We start with a helical minibinder of 84 residues, modelled with its third and fourth helices lying against the target, acyl carrier protein.

The target's sequence is: MSPVQSAVTAVLTQKFEVSPEYIRPEATLESLDLDSLALAELALALQEELGVPVAEEEAARHSTVGELVATLNAKRA

The starting binder's sequence is: MEELRRLFLELAERAGIDRDVAERRFDELVRAIGEGPAGERAKDILERYLRVQLEQGADPARILEAFFRFAGDFVERQRRRRAQ

Computed backbone of the complex, before any changes:
Amino acid sequence: MSPVQSAVTAVLTQKFEVSPEYIRPEATLESLDLDSLALAELALALQEELGVPVAEEEAARHSTVGELVATLNAKRA
Amino acid sequence: MEELRRLFLELAERAGIDRDVAERRFDELVRAIGEGPAGERAKDILERYLRVQLEQGADPARILEAFFRFAGDFVERQRRRRAQ
Repeated sequence: MSPVQSAVTAVLTQKFEVSPEYIRPEATLESLDLDSLALAELALALQEELGVPVAEEEAARHSTVGELVATLNAKRA
Repeated sequence: MEELRRLFLELAERAGIDRDVAERRFDELVRAIGEGPAGERAKDILERYLRVQLEQGADPARILEAFFRFAGDFVERQRRRRAQ
């Protein structure tokens, strides 16, 4: 599991209390019951954890966990 | 609260919004969000969002658009929960 994937999983499970079994690459952020304010908080938490800027469009409701991880990996590269 | 207001008004000025209009809209939105635990958390998240976006140099108009969208979705979600 990559550092980015680990950070995303940890934030979702610890801060948003999402059960780990629901955190799959194809799962949309909407499917995790996160509204737009929660998604904004997710982006902020990931920015703090990973040290890269995260725009709200990058953690949108229709984005999947896999897409989010890929986007953040690209920013760290 | 004073930091959130400061950040919002700075962004509004940069986006070309009249200060009196911006102050009124901010006050109305804050009242709609409320002062309970959920409302205070929402305001804290919005403050952090504005601060981070300003640091990134994002377009002020886009930041405010997202700000109103986030706050509006929160207010609407709170209304739906009460109706159910």

In the middle of the interface, binder residues I45, L46, F70 and F74 cover a hydrophobic patch formed by target L37 and A40. Around it, binder arginines pair with the target's acidic D33, D35, E41, E56 and E57. Every structure and binding effect here is computed, and none is measured. Each mutant is built on the running best and compared with it.

The first mutant, L46→W, ranks worse than the start. The leucine on helix 3 rests against target L37, and with tryptophan there the binder cannot be placed reliably. The large ring may simply not fit, and leucine stays.

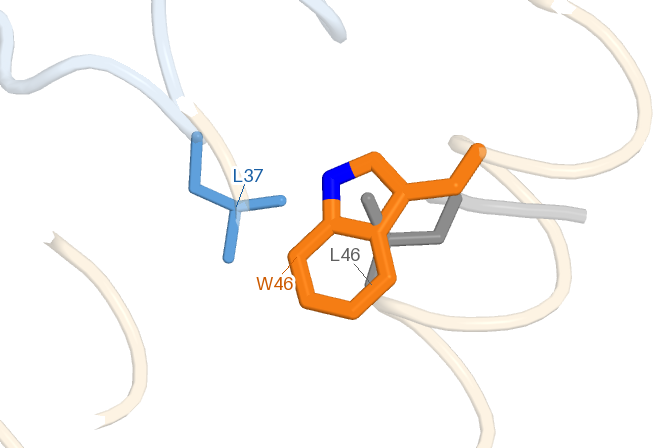
L46→W beside target L37, with the old side chain in gray, the new one in orange and the target in blue. These views use one predicted model apiece and draw its polar contacts as dashes; the text counts only contacts that most of the models share.

On helix 4, R77→L is predicted to be damaging. The arginine forms salt bridges with target D33 and D35, which leucine cannot do, and the mutant has no dependable docking geometry. Losing the charge is a plausible cause.

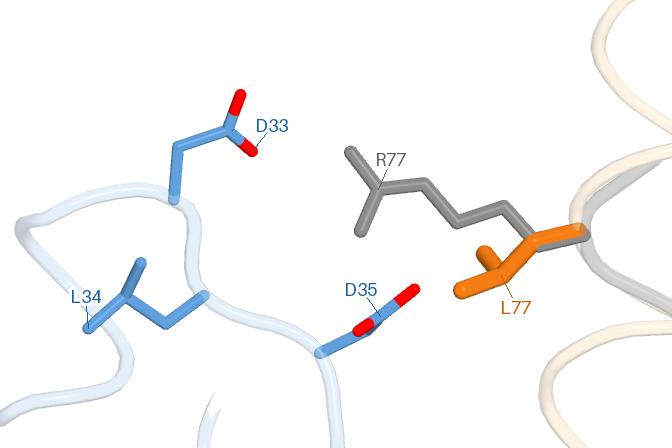
R77→L laid onto the earlier design's pose, with target D33, L34 and D35.

The predicted effect of R41→Y, on helix 3, is negative. Binder R41 pairs with target E41, while the tyrosine version leaves the binding mode uncertain. A neutral ring probably suits this acidic neighbour less well. The starting design remains the running best.

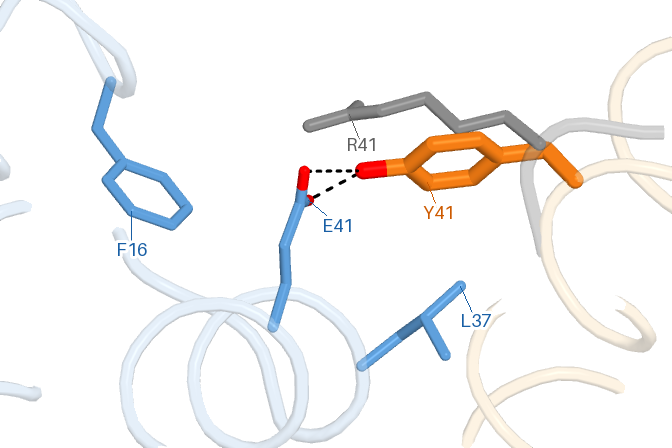
R41→Y with target F16, L37 and E41.

Y49→W, also on helix 3, is predicted to stabilize the complex. Tyrosine makes a hydrogen bond to target E56, whereas tryptophan lies against both A40 and E56. Its broader surface seems to outweigh that bond, along with the contacts lost between binder V52 and target L44 and between binder F70 and target E56. We carry W49 forward.

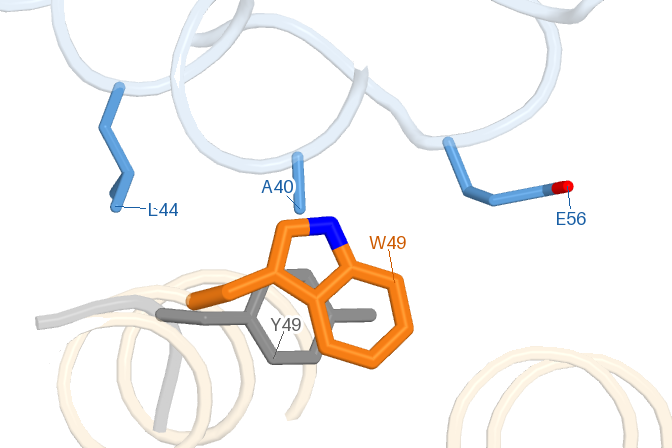
Y49→W with target A40, L44 and E56.

I45→K ranks far worse. In the running best, this helix 3 isoleucine touches target L37, A40 and E41, and with lysine no trustworthy arrangement emerges. Although E41 offers an opposite charge, putting an amine against the hydrophobic patch is likely too costly.

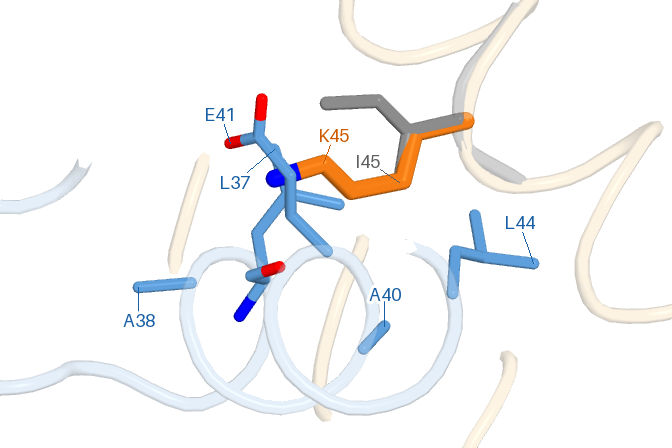
I45→K superimposed on the earlier design's pose, with target L37, A38, A40, E41 and L44.

F70→M, on helix 4, is predicted to be strongly advantageous. Phenylalanine touches target S36 and A40. Methionine keeps both, reaches L37 and adds a backbone hydrogen bond to S36. Binder R69 gains such a bond too, though it loses its salt bridge to target E56, and binder D73 sits less snugly against S36. The flexible side chain may let the helix settle better. This becomes the running best.

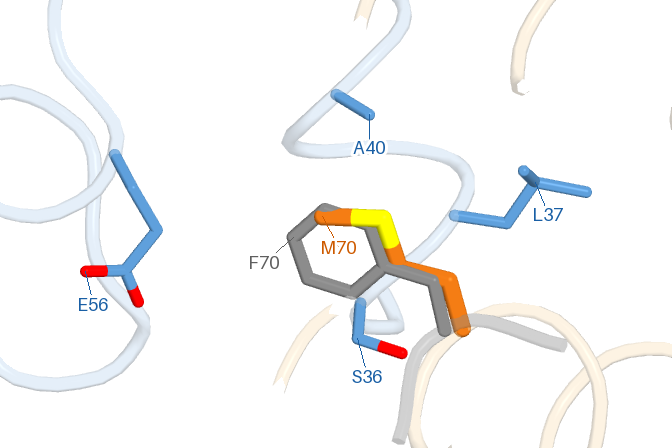
F70→M with target S36, L37, A40 and E56.

At the binder's N-terminus, M1→P ranks better and is kept. Neither residue makes lasting contact with the target. The salt bridge from binder R69 to target E56 returns, but the contacts do not show how a change here would bring that about.

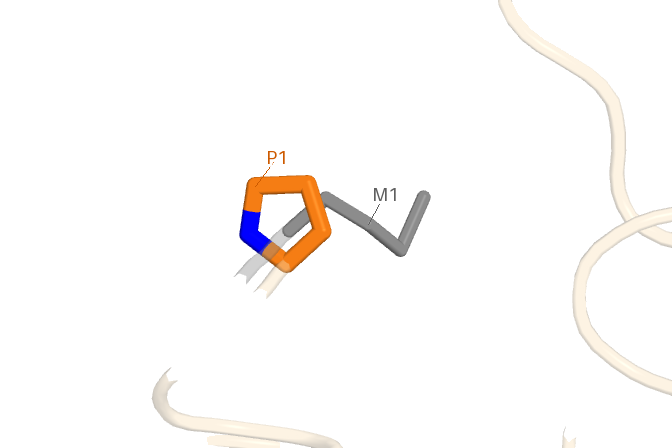
M1→P, with no target residue near enough to draw.

F68→S, on helix 4, has a positive predicted effect, and we keep it too. Neither side chain engages the target, so the contacts leave this gain unexplained.

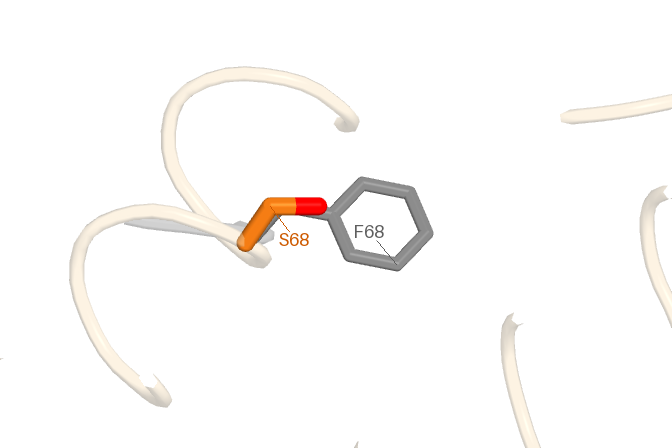
F68→S, with no target residue within drawing range.

I63→V is predicted to destabilize the complex. The helix 4 isoleucine reaches target E56, and valine, one carbon smaller, does not. Binder Q53 also loses its hydrogen bond to the E56 backbone, and binder Q56 comes away from target P53. The extra carbon appears to support this end of the interface.

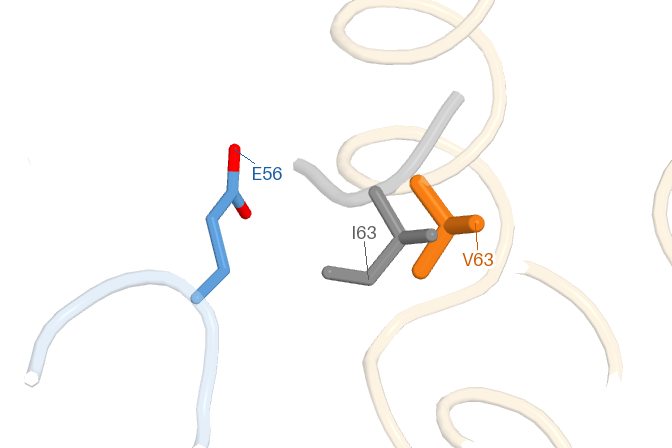
I63→V beside target E56.

Q53→R, on helix 3, is predicted to be very damaging. Glutamine hydrogen-bonds to the backbone of target V54 and E56, while arginine finds no steady partner. Binder I45, W49 and Q56 each lose a contact as well. Even on an acidic target, added positive charge seems a poor substitute for well-placed hydrogen bonds.

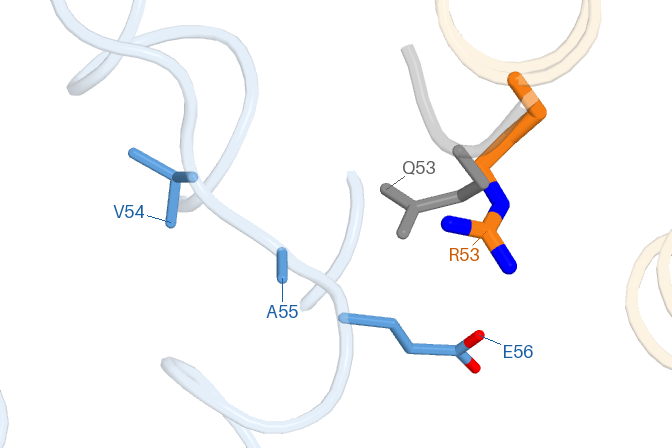
Q53→R with target V54, A55 and E56.

A42→L ranks far worse. This helix 3 alanine only grazes target L37, and leucine makes fuller contact. However, binder L46 loses its own hold on L37, and binder R69 loses its backbone hydrogen bond to target S36. The extra bulk probably displaces more useful interactions.

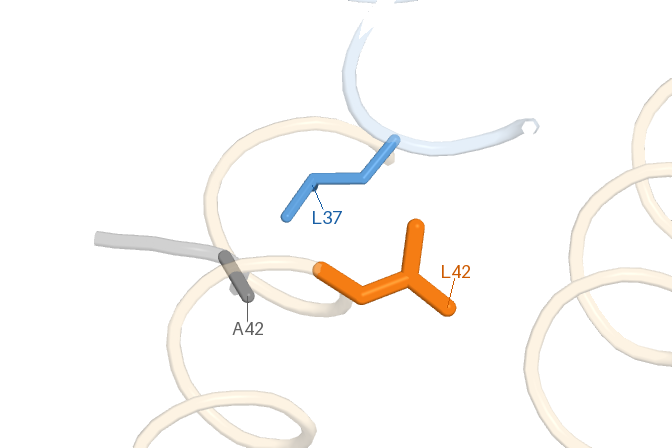
A42→L beside target L37.

Back on helix 4, R77→M has a negative predicted effect. The salt bridge to target D35 gives way to a glancing touch, and binder R69 ends up near the like-charged target R61. Methionine is long and flexible but, like leucine, neutral, which suggests that charge is what counts here.

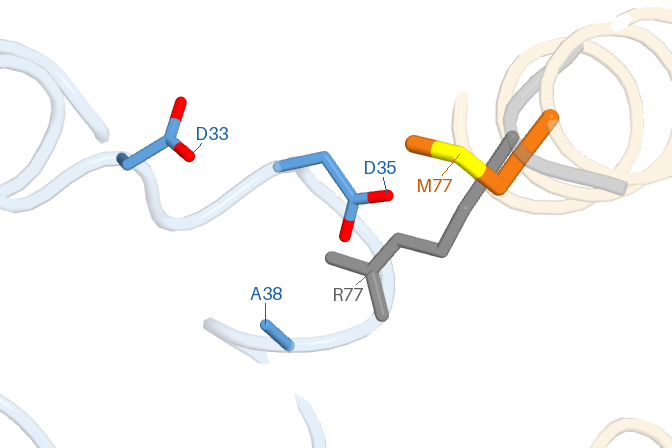
R77→M with target D33, D35 and A38.

W49→Y restores the original residue and is predicted to destabilize the complex greatly. Where tryptophan presses against target A40 and E56, tyrosine only brushes them and L44. Binder V52 regains target L44, but I45, Q53 and Q56 each give up an interaction. The larger ring seems to help seat much of helix 3.

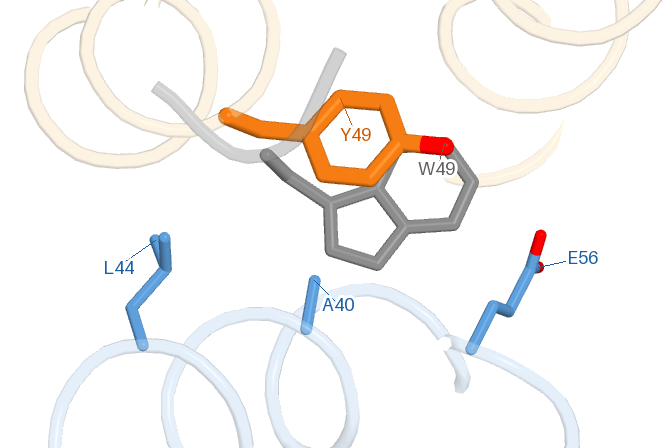
W49→Y with target A40, L44 and E56.

R62→K, on helix 4, ranks worse. Arginine forms salt bridges with target E56 and E57, while lysine holds neither despite having the same charge. Binder I45, Q53 and I63 also lose interactions. Arginine's longer reach and broad, hydrogen-bonding tip probably make the difference.

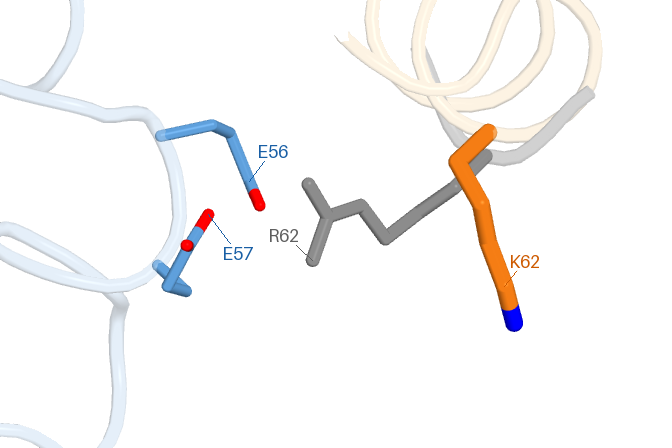
R62→K with target E56 and E57.

The predicted effect of R69→Y is strongly negative. This helix 4 arginine has a backbone hydrogen bond to target S36 and a salt bridge to E56, whereas tyrosine merely leans on S36. Binder R77 gains contact with target D35, but binder M70 loses its bond to S36, and Q53 and I63 lose links to E56. The ring may disturb both sites at once.

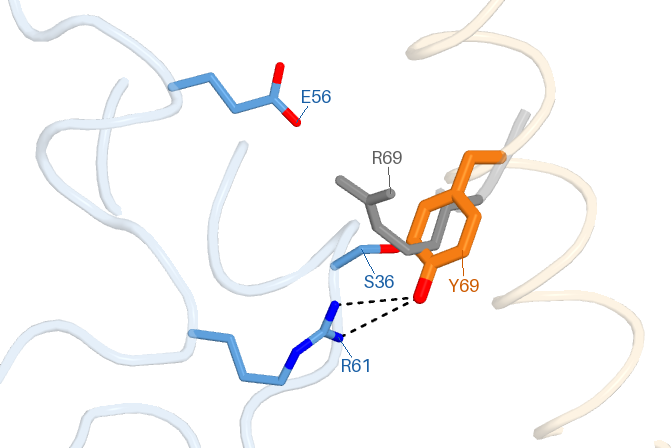
R69→Y with target S36, E56 and R61.

G39→A, on helix 3, is predicted to be advantageous and joins the running best. Neither residue has a persistent target contact. Alanine favors helices more than glycine does, so a steadier helix is one possible reason.

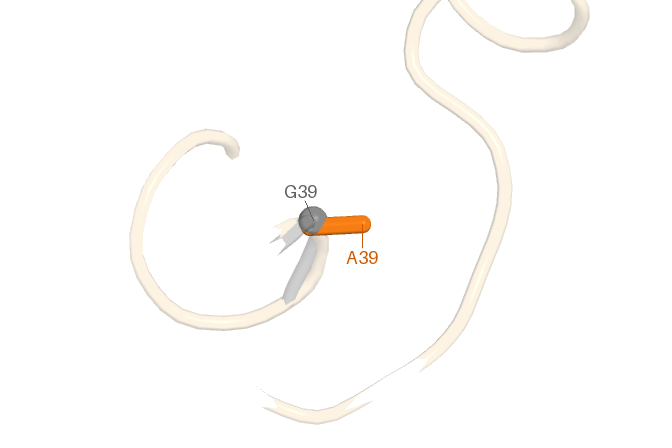
G39→A, with no target residue close enough to show.

I17→V, in a binder loop, is predicted to be tolerated, ranking about the same. Neither side chain engages the target, and a new contact between binder A66 and target E56 brings no clear benefit. The running best keeps isoleucine.

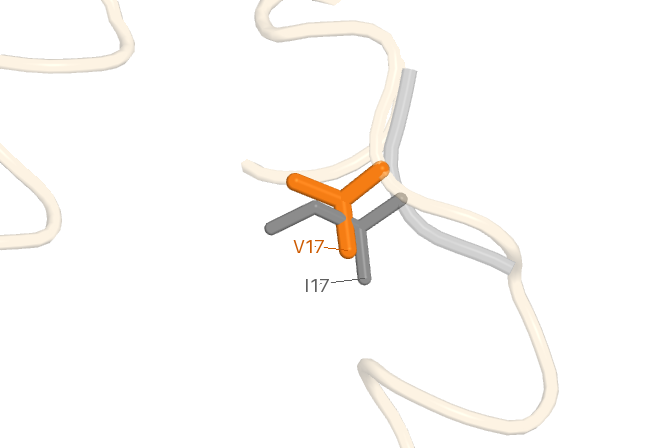
I17→V, with no target residue near enough to appear.

W49→F ranks far worse. Phenylalanine keeps tryptophan's contact with target E56 but misses A40, and binder Q53 lets go of target A55 and E56. New contacts from binder V52 and A66 do not appear to compensate. As with tyrosine, a single ring seems too small for this site.

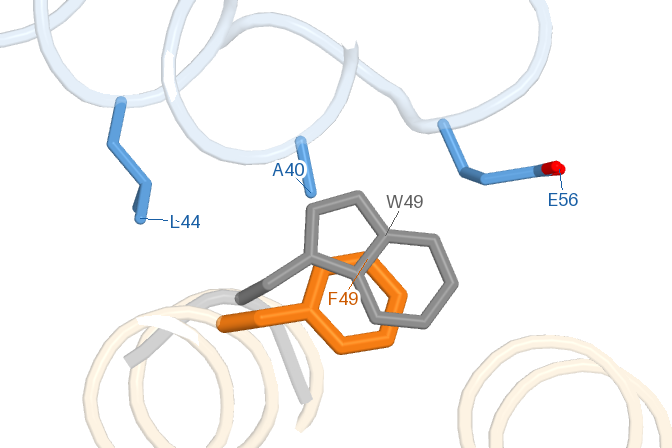
W49→F with target A40, L44 and E56.

The best design overall is therefore M1→P/G39→A/Y49→W/F68→S/F70→M. It ranks far better than the start, and its interface is predicted with confidence.

Its sequence is: PEELRRLFLELAERAGIDRDVAERRFDELVRAIGEGPAAERAKDILERWLRVQLEQGADPARILEAFSRMAGDFVERQRRRRAQ

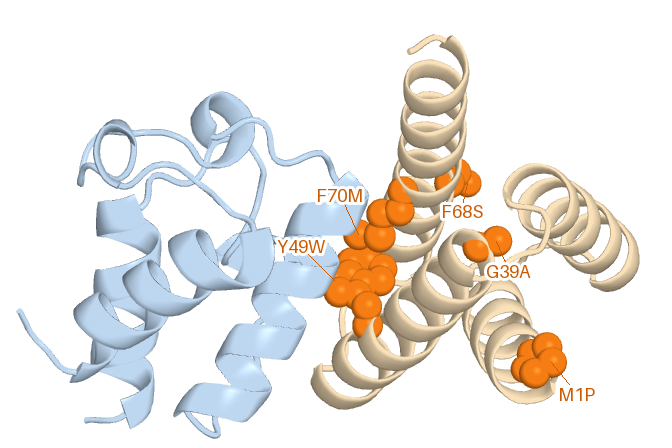
The whole final complex, with the target in pale blue, the binder in pale orange and the side chains that differ from the start as orange spheres.

So what does this target want from a binder? Over target L37 and A40, the predictions favor hydrophobic side chains of well-matched size: isoleucine at binder position 45, leucine at 46 and flexible methionine at 70, with the untested F74 alongside. At 49 they favor tryptophan over either smaller aromatic, apparently because it spans target A40 and E56. Isoleucine at 63 also reaches E56, where valine falls short.

Around that centre, they favor specific polar partners: binder Q53 for the backbone of target E56, R62 for its side chain and R77 for target D35. Binder R69, M70 and D73 supply hydrogen bonds to target S36. Away from the interface, P1, A39 and S68 are preferred for less certain reasons.

The predictions argue against lysine at binder position 45, extra bulk at 42 or 46, and hydrophobic or aromatic replacements for the arginines at 41, 69 and 77. Nor do they reward positive charge alone, since lysine at 62 and arginine at 53 both rank below the residues they replace.